# Designing an antibody against a DUF4124 domain-containing protein

The target is a DUF4124 domain-containing protein: MCIRDSPLPPSTPAPTIQQKPADPEQKAIDDKVKQQVAKEEAERKQFCEETRNNLAQLKNNPRVRVDEGKGELRRLGEEERQERIAKAEKAIQENCR

The starting antibody Fv, numbered sequentially along each chain: VH: QVQLQESGPGLVKPSETLSLTCTVSGFSSDPTSKHWVRQAPGKGLEWLGVINELRLTNYNTPFTSRLTISVDTSKNQFSLKLSSVTAADTAVYYCARHHLLLGEHWGQGTLVTVSS VL: EIVLTQSPDFQSVTPKEKVTITCRASQSVGDYLHWYQQKPDQSPKLLIKHASYLESGIPSRFSGSGSGTDFTLTINSLEAEDAATYYCQQSRSYPYTFGQGTKLEIK

Predicted structure:
Amino acid sequence: MCIRDSPLPPSTPAPTIQQKPADPEQKAIDDKVKQQVAKEEAERKQFCEETRNNLAQLKNNPRVRVDEGKGELRRLGEEERQERIAKAEKAIQENCR
Amino acid sequence: QVQLQESGPGLVKPSETLSLTCTVSGFSSDPTSKHWVRQAPGKGLEWLGVINELRLTNYNTPFTSRLTISVDTSKNQFSLKLSSVTAADTAVYYCARHHLLLGEHWGQGTLVTVSS
Amino acid sequence: EIVLTQSPDFQSVTPKEKVTITCRASQSVGDYLHWYQQKPDQSPKLLIKHASYLESGIPSRFSGSGSGTDFTLTINSLEAEDAATYYCQQSRSYPYTFGQGTKLEIK
Repeated sequence: MCIRDSPLPPSTPAPTIQQKPADPEQKAIDDKVKQQVAKEEAERKQFCEETRNNLAQLKNNPRVRVDEGKGELRRLGEEERQERIAKAEKAIQENCR
Repeated sequence: QVQLQESGPGLVKPSETLSLTCTVSGFSSDPTSKHWVRQAPGKGLEWLGVINELRLTNYNTPFTSRLTISVDTSKNQFSLKLSSVTAADTAVYYCARHHLLLGEHWGQGTLVTVSS
Repeated sequence: EIVLTQSPDFQSVTPKEKVTITCRASQSVGDYLHWYQQKPDQSPKLLIKHASYLESGIPSRFSGSGSGTDFTLTINSLEAEDAATYYCQQSRSYPYTFGQGTKLEIK
């Protein structure tokens, strides 16, 4: 889902189009959909913040080290680094606007 | 449907390495982060660490010298190794996976006892 | 490290009553605060994500509120099956942390 600047909708009221009265069951369904969409956007926001931070770390430090466990750091190889940069850039392109 | 299952020895001797594997059935998809959490008997939840979709890790501070989290994408597995264990490492160990759209999934947990 | 402090540690509650559990963070976590329910011998179950968003399949008597440092989990009209230990968890910064837990019992 992307954040967009919406194009201008028609500014003219639609006086002849009747809105159906709110059905309590349909309103409950609509409310659940709104909540699910909002939850997914909150998750996407966190994912995008984390991925951009990880990408910046990878790009800004060509000698970046990763923790492979036991407190042993190793330098990420250049091919590995570029692969992870590309993966992070793709994930941002697809999920974050 | 995504399911997670921990496997590994239930008994580990002091000073040895605790090794667990989490097998993920269902989809192996990005973006995900893969977590280990433990709970000592009668105690609260303790986050151990994560490996993300970029294979970058973050470990809880007390474990940085002893903990390794790794992933094997060809087997849909991720693993925990905790070296130099003591009785204080006796706990139920949970694996969990967070997926951007599919949500969060937990294994059922496995008890590991550290004893002679 | 962000410390999460829950209150109360323990509460014994009559069915149908309203229950409020609080979680206070030592630093702002924005809305990156989540609530879990754990019953004996079970894995934790996510109830509420990002302070206020109810997870699918969770009864509507559960709700969450707050942002920054002060958060509340509310159970409106407690049911017997809600007897469990409840944890808050923050995902704002590593290391992720849990609160110490709040155990609810039914009278």

All structures and binding outcomes here are computed predictions, untested by experiment.

## Round 1

What happens with P to V at position 31 of VH, together with Y to R at position 96 of VL? The proline rests against target F47, and the tyrosine hydrogen-bonds to target E50.

The predicted effect is positive, and this variant becomes the running best. VH V31 still meets target F47, while VL R96 forms a salt bridge with target E50. The charge pairing plausibly helps, though the two mutations cannot be credited separately.

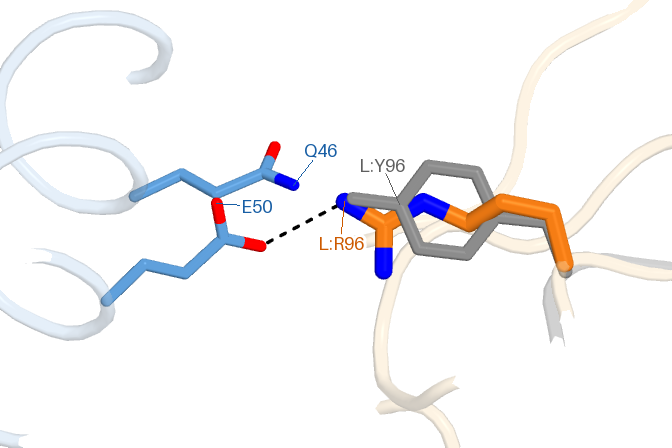
Y to R at VL position 96, with the old side chain gray, the new one orange, and target Q46 and E50 blue. Each close-up shows one of several predicted models, with close polar atoms joined by dashes; the discussion ignores those that don't recur across predictions.

## Round 2

VH N52 only grazes target N54. What does N to H at position 52 do?

The variant is predicted to bind far more weakly and is dropped. The histidine merely brushes target E50 and N54. Although VL Y32 gains packing against target E49, VH L54 parts from target N54, VH T68 leaves target G69, and VL S91 loses its backbone hydrogen bond to target Q46. The bulkier ring may be nudging the interface out of alignment.

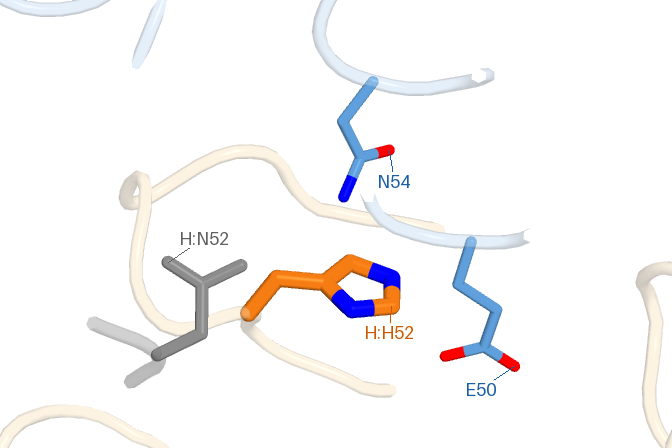
N to H at VH position 52, with target E50 and N54.

## Round 3

VL R96 pairs with the negative charge of target E50. How does R to S at position 96 fare?

The predicted effect is strongly negative, so arginine stays. No reliable bound arrangement emerges, perhaps because serine is uncharged and too short to reach the glutamate.

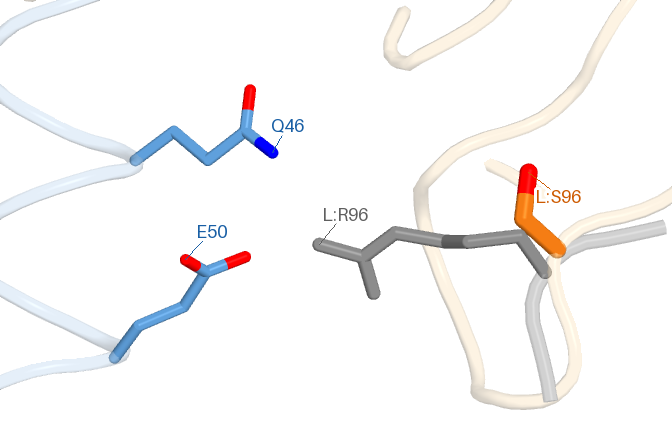
R to S at VL position 96, with target Q46 and E50.

## Round 4

What about R to K at position 96 of VL, at the same salt bridge to target E50?

This variant is predicted to bind much more weakly and cannot be placed on the target with confidence. Lysine keeps the positive charge, so charge alone seems insufficient. Arginine, which is retained, may fit through its longer reach and its flat, hydrogen-bonding tip.

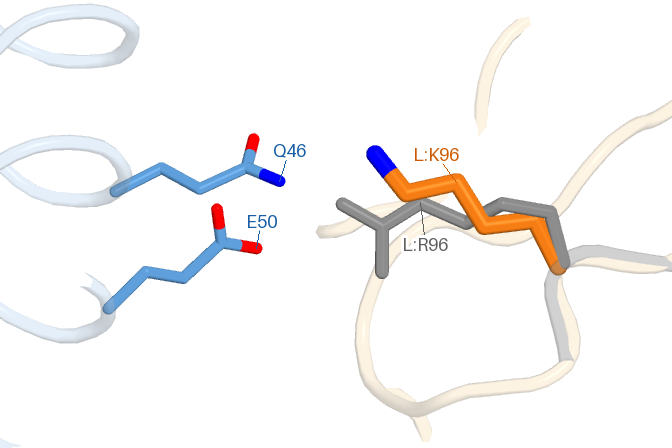
R to K at VL position 96, overlaid on the earlier design's pose, with target Q46 and E50.

## Round 5

VH L100 lies against target E43, R44, F47 and N95. What follows from L to P at position 100?

Predicted binding hardly moves, and leucine stays. Proline touches only target F47, while VL Y53 gains contact with target Q35. The hydrophobic contact that survives may be the most useful part of what leucine provides.

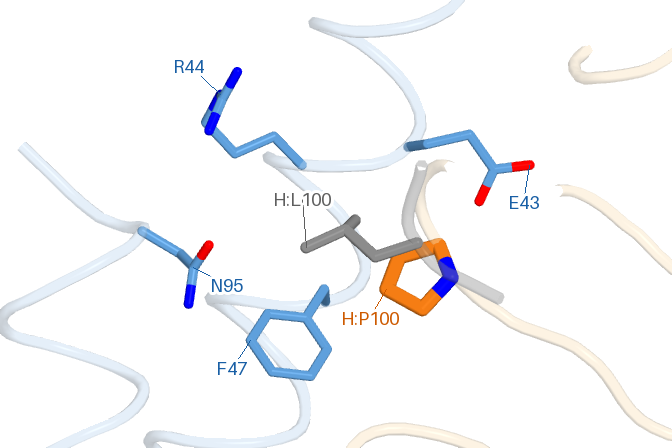
L to P at VH position 100, with target E43, R44, F47 and N95.

## Round 6

How does the same patch of target E43, R44, F47 and N95 respond to L to Y at position 100 of VH?

The predicted effect is neutral, leaving the running best in place. Tyrosine keeps leucine's contacts and adds a hydrogen bond to target N95. Elsewhere, VL K49 comes against target K39, but VL R92 loses its salt bridge to target E49. The gains and costs may cancel.

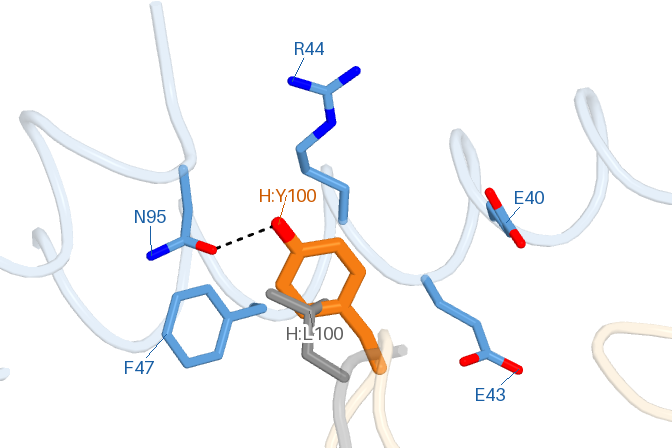
L to Y at VH position 100, with target E40, E43, R44, F47 and N95.

## Round 7

With VH L100 still against target E43, R44, F47 and N95, what comes of L to F at position 100?

The design is predicted to bind more tightly and becomes the running best. Phenylalanine covers the same residues, and VH E53, Y59 and L101 gain contacts with target K87, G69 and E40, respectively. The bridge from VL R92 to target E49 is lost. An aromatic ring probably suits target F47 and the carbon stems of its neighbors. Since tyrosine brings no gain, its hydroxyl may be costly to bury.

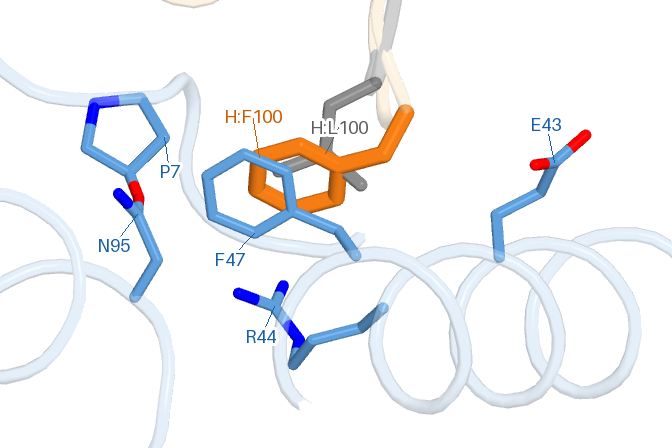
L to F at VH position 100, with target E43, R44, F47 and N95.

## Round 8

VL Y32 touches target Q46 and hydrogen-bonds to target E49, while VL E55 forms a salt bridge with target K39. What happens with Y to H at position 32 plus E to R at position 55?

Together their predicted effect is negative, and neither is kept. VL H32 touches and hydrogen-bonds to target Q46 but misses target E49, and VL R55 finds no lasting partner. VH D30 and E53 also let go of target K87, as VL K49 does of target K39. Placing arginine near that lysine is a likely cost, although either mutation could be responsible.

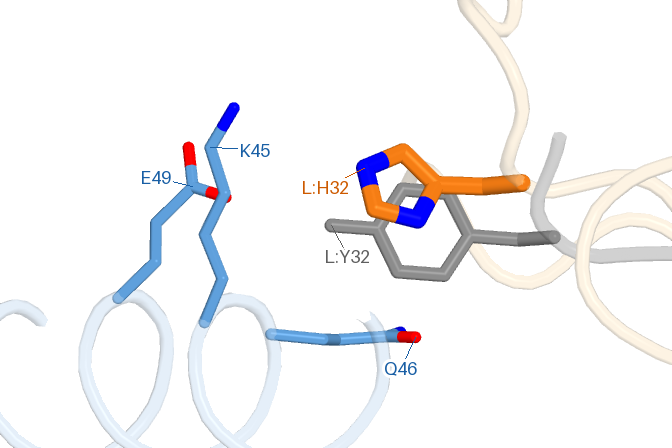
Y to H at VL position 32, with target K45, Q46 and E49.

## Round 9

VH F27 makes no consistent contact with the target. Does F to W at position 27 change anything?

Predicted binding is about the same, so phenylalanine remains. Tryptophan also lacks a stable partner. VH R55 gains contact with target R84 and VL R92 bridges to target E49, while VH T57 and Y59 lose contacts with the target loop around D67 and G69. These indirect shifts appear to balance.

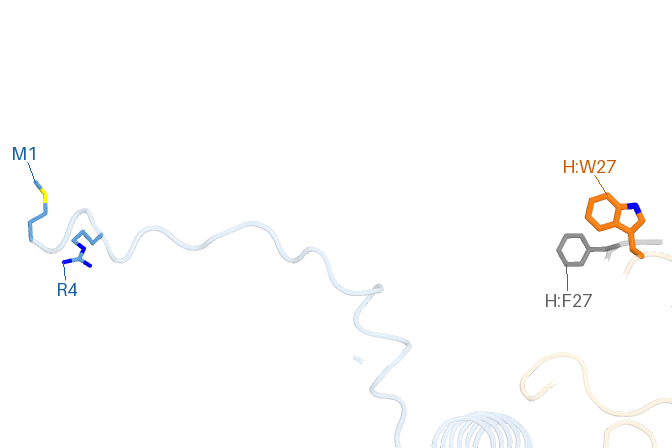
F to W at VH position 27, with target M1 and R4.

## Round 10

And if that unengaged VH residue turns polar, through F to Q at position 27?

Again the predicted effect is neutral, and the mutation is set aside. Glutamine does not engage the target, and VH T57 and Y59 lose the same loop contacts. The position seems tolerant because its side chain contributes little to the interface.

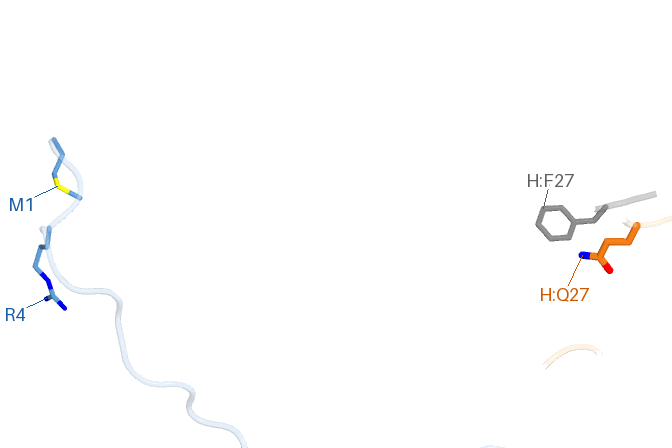
F to Q at VH position 27, with target M1 and R4.

## Round 11

VH E53 leans on target K87. What is the result of E to F at position 53?

Tighter binding is predicted, making this the running best. The ring lies against target F47, T51, K87 and A91, and its backbone hydrogen-bonds to that lysine. VH R55 gains contact with target R84, while VH T57, Y59 and T64 lose contacts with the target loop from D67 to G71. Covering a largely nonpolar helical surface probably outweighs those losses.

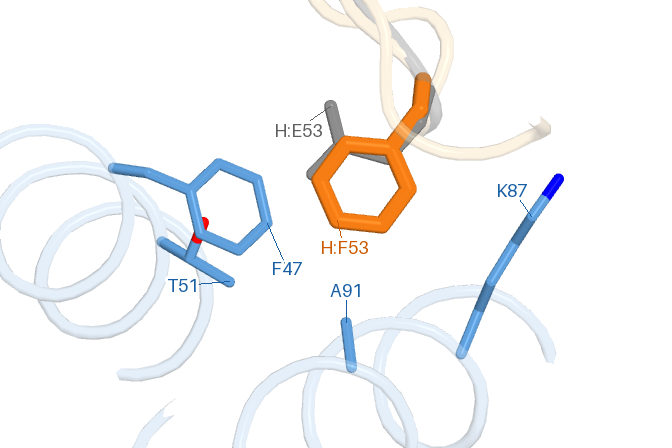
E to F at VH position 53, with target F47, T51, K87 and A91.

## Round 12

VH D30 forms a salt bridge with target K87. How does D to Y at position 30 compare?

The prediction is essentially level, and aspartate is retained. Tyrosine instead rests on target A91 and hydrogen-bonds to target E94, apparently an even trade for the charge pair.

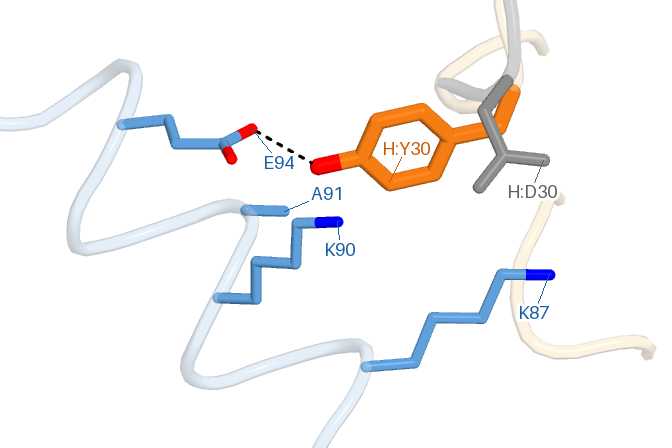
D to Y at VH position 30, with target K87, K90, A91 and E94.

## Round 13

VH L56 sits against target N54. What does L to V at position 56 bring?

There is no clear predicted effect, so leucine stays. Valine reaches the same asparagine, suggesting that a shorter hydrophobic side chain is enough here.

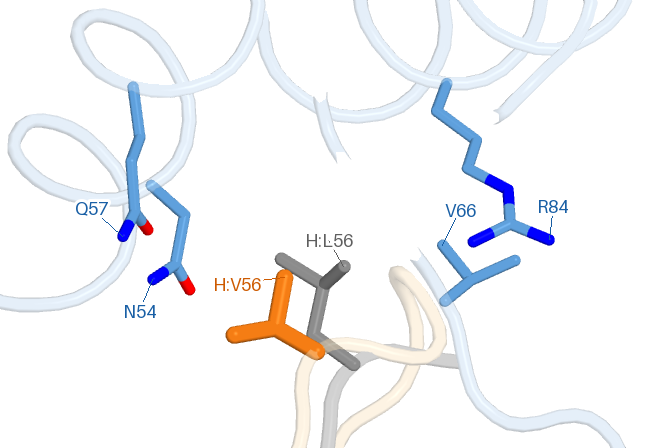
L to V at VH position 56, with target N54, Q57, V66 and R84.

## Round 14

VH F53 spans target F47, T51, K87 and A91. How does the design respond to F to I at position 53?

It is predicted to bind more weakly, and phenylalanine is kept. Isoleucine preserves the backbone hydrogen bond to target K87, but its side chain meets only target F47. This patch seems to need the breadth of a ring as well as hydrophobicity.

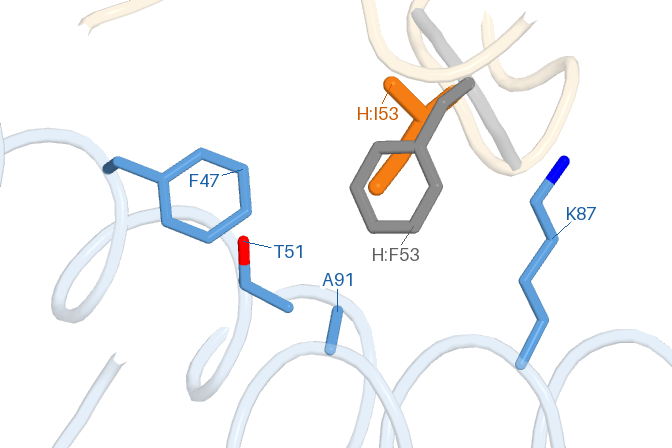
F to I at VH position 53, with target F47, T51, K87 and A91.

## Round 15

What about F to R at position 53 of VH, combined with Y to L at position 32 of VL? The phenylalanine covers target F47, T51, K87 and A91, and the tyrosine engages target Q46 and E49.

The predicted effect is sharply negative, and both mutations are discarded. VH R53 only skims target F47, T51 and K87. VL L32 still touches target Q46 but cannot hydrogen-bond to target E49. Lost packing, repulsion from the lysine and the missing bond may all contribute.

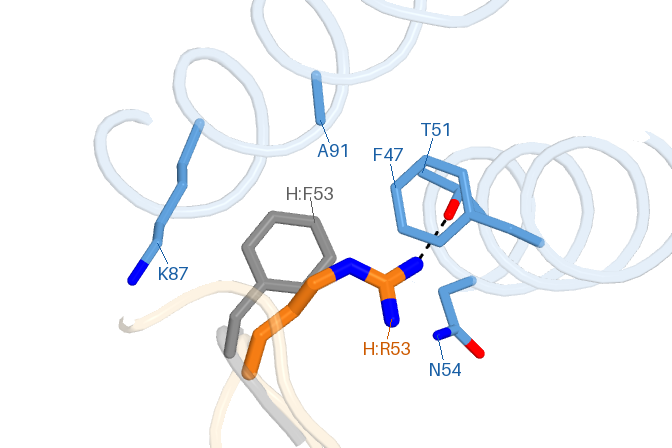
F to R at VH position 53, with target F47, T51, N54, K87 and A91.

## Round 16

VH D30 pairs with target K87, and VL S91 hydrogen-bonds to target Q46 through both backbone and side chain. Where do D to G at position 30 of VH and S to F at position 91 of VL lead?

Predicted binding is little changed, and the running best stands. The glycine has no lasting contact, while the new ring lies against target Q46. VL R96 loses its bridge to target E50, but VL Y94 hydrogen-bonds to that glutamate and VH R55 pairs with target E68. These replacements may make up the difference.

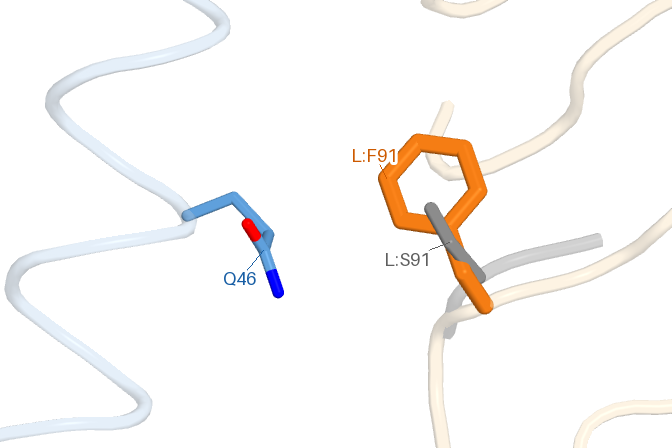
S to F at VL position 91, with target Q46.

## Round 17

VH H98 hydrogen-bonds to target E43. What is the effect of H to N at position 98?

The variant is predicted to bind about equally well and is not carried forward. Asparagine makes no consistent contact, so the bond looks dispensable, perhaps because VL K49 also engages target E43.

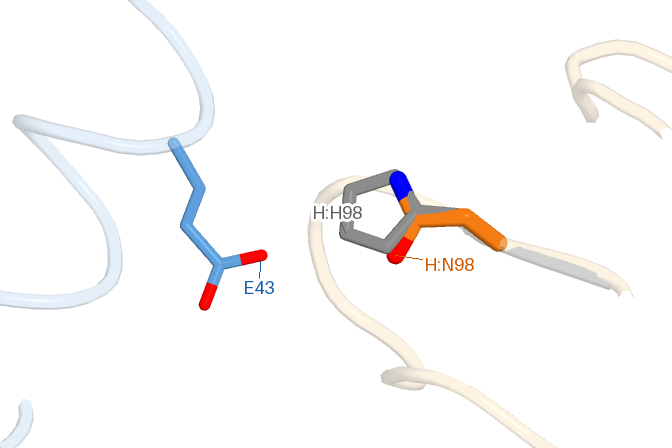
H to N at VH position 98, with target E43.

## Round 18

What happens in VH with F to P at position 53 and H to F at position 98? The first site covers target F47, T51, K87 and A91, and the second bonds to target E43.

Far weaker binding is predicted, and neither mutation is kept. VH P53 retains only the backbone hydrogen bond to target K87, VH F98 has no stable partner, and VH V31 loses target F47. Uncovering the nonpolar patch is a likely cause, though the share of each mutation is unknown.

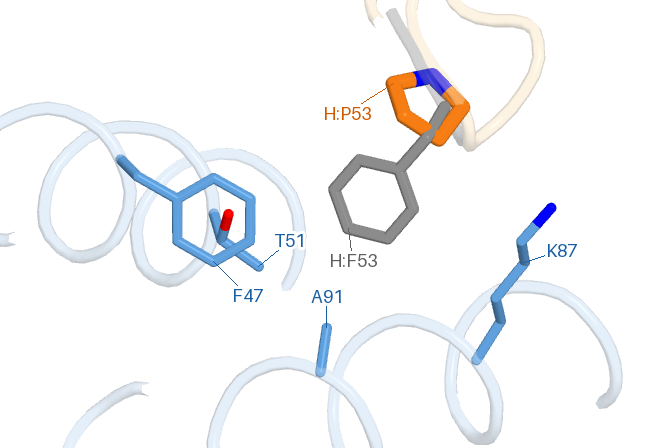
F to P at VH position 53, with target F47, T51, K87 and A91.

## What the predictions favor

The best design overall comes from round 11. It carries VH V31, F53 and F100 with VL R96, has a confidently modelled interface, and is predicted to bind far more tightly than the start.

Its sequence: VH: QVQLQESGPGLVKPSETLSLTCTVSGFSSDVTSKHWVRQAPGKGLEWLGVINFLRLTNYNTPFTSRLTISVDTSKNQFSLKLSSVTAADTAVYYCARHHFLLGEHWGQGTLVTVSS VL: EIVLTQSPDFQSVTPKEKVTITCRASQSVGDYLHWYQQKPDQSPKLLIKHASYLESGIPSRFSGSGSGTDFTLTINSLEAEDAATYYCQQSRSYPRTFGQGTKLEIK

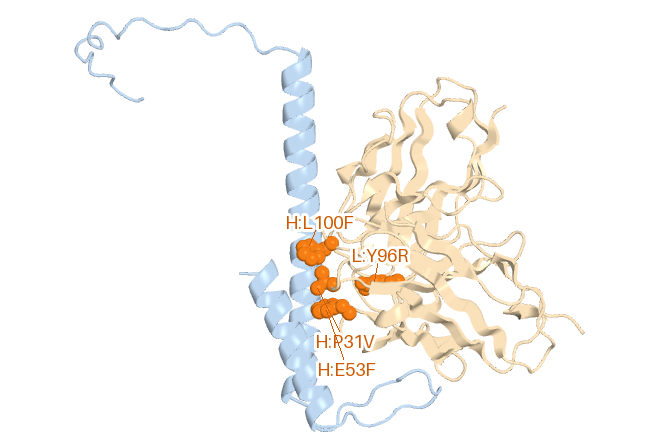
The whole final complex, with the target pale blue, the binder pale orange, and side chains that differ from the start as orange spheres.

The predictions favor hydrophobic cover around target F47, with phenylalanine at VH positions 53 and 100. Isoleucine does less well at VH 53, and at VH 100 neither tyrosine nor proline improves on leucine. VH V31 touches the same target residue, although its own contribution is not isolated.

From VL, they favor polar and charged partners for the target's helical surface. The clearest case is arginine at VL 96, facing target E50. VL Y32, near target Q46 and E49, and VL E55, opposite target K39, also look worth keeping, though that evidence comes only from paired mutations.

VH positions 27, 30, 56 and 98 tolerate the single mutations tried, and adding or removing a hydrogen bond does not reliably shift predicted binding. The predictions argue against histidine at VH 52, serine or lysine at VL 96, and giving up the broad ring at VH 53.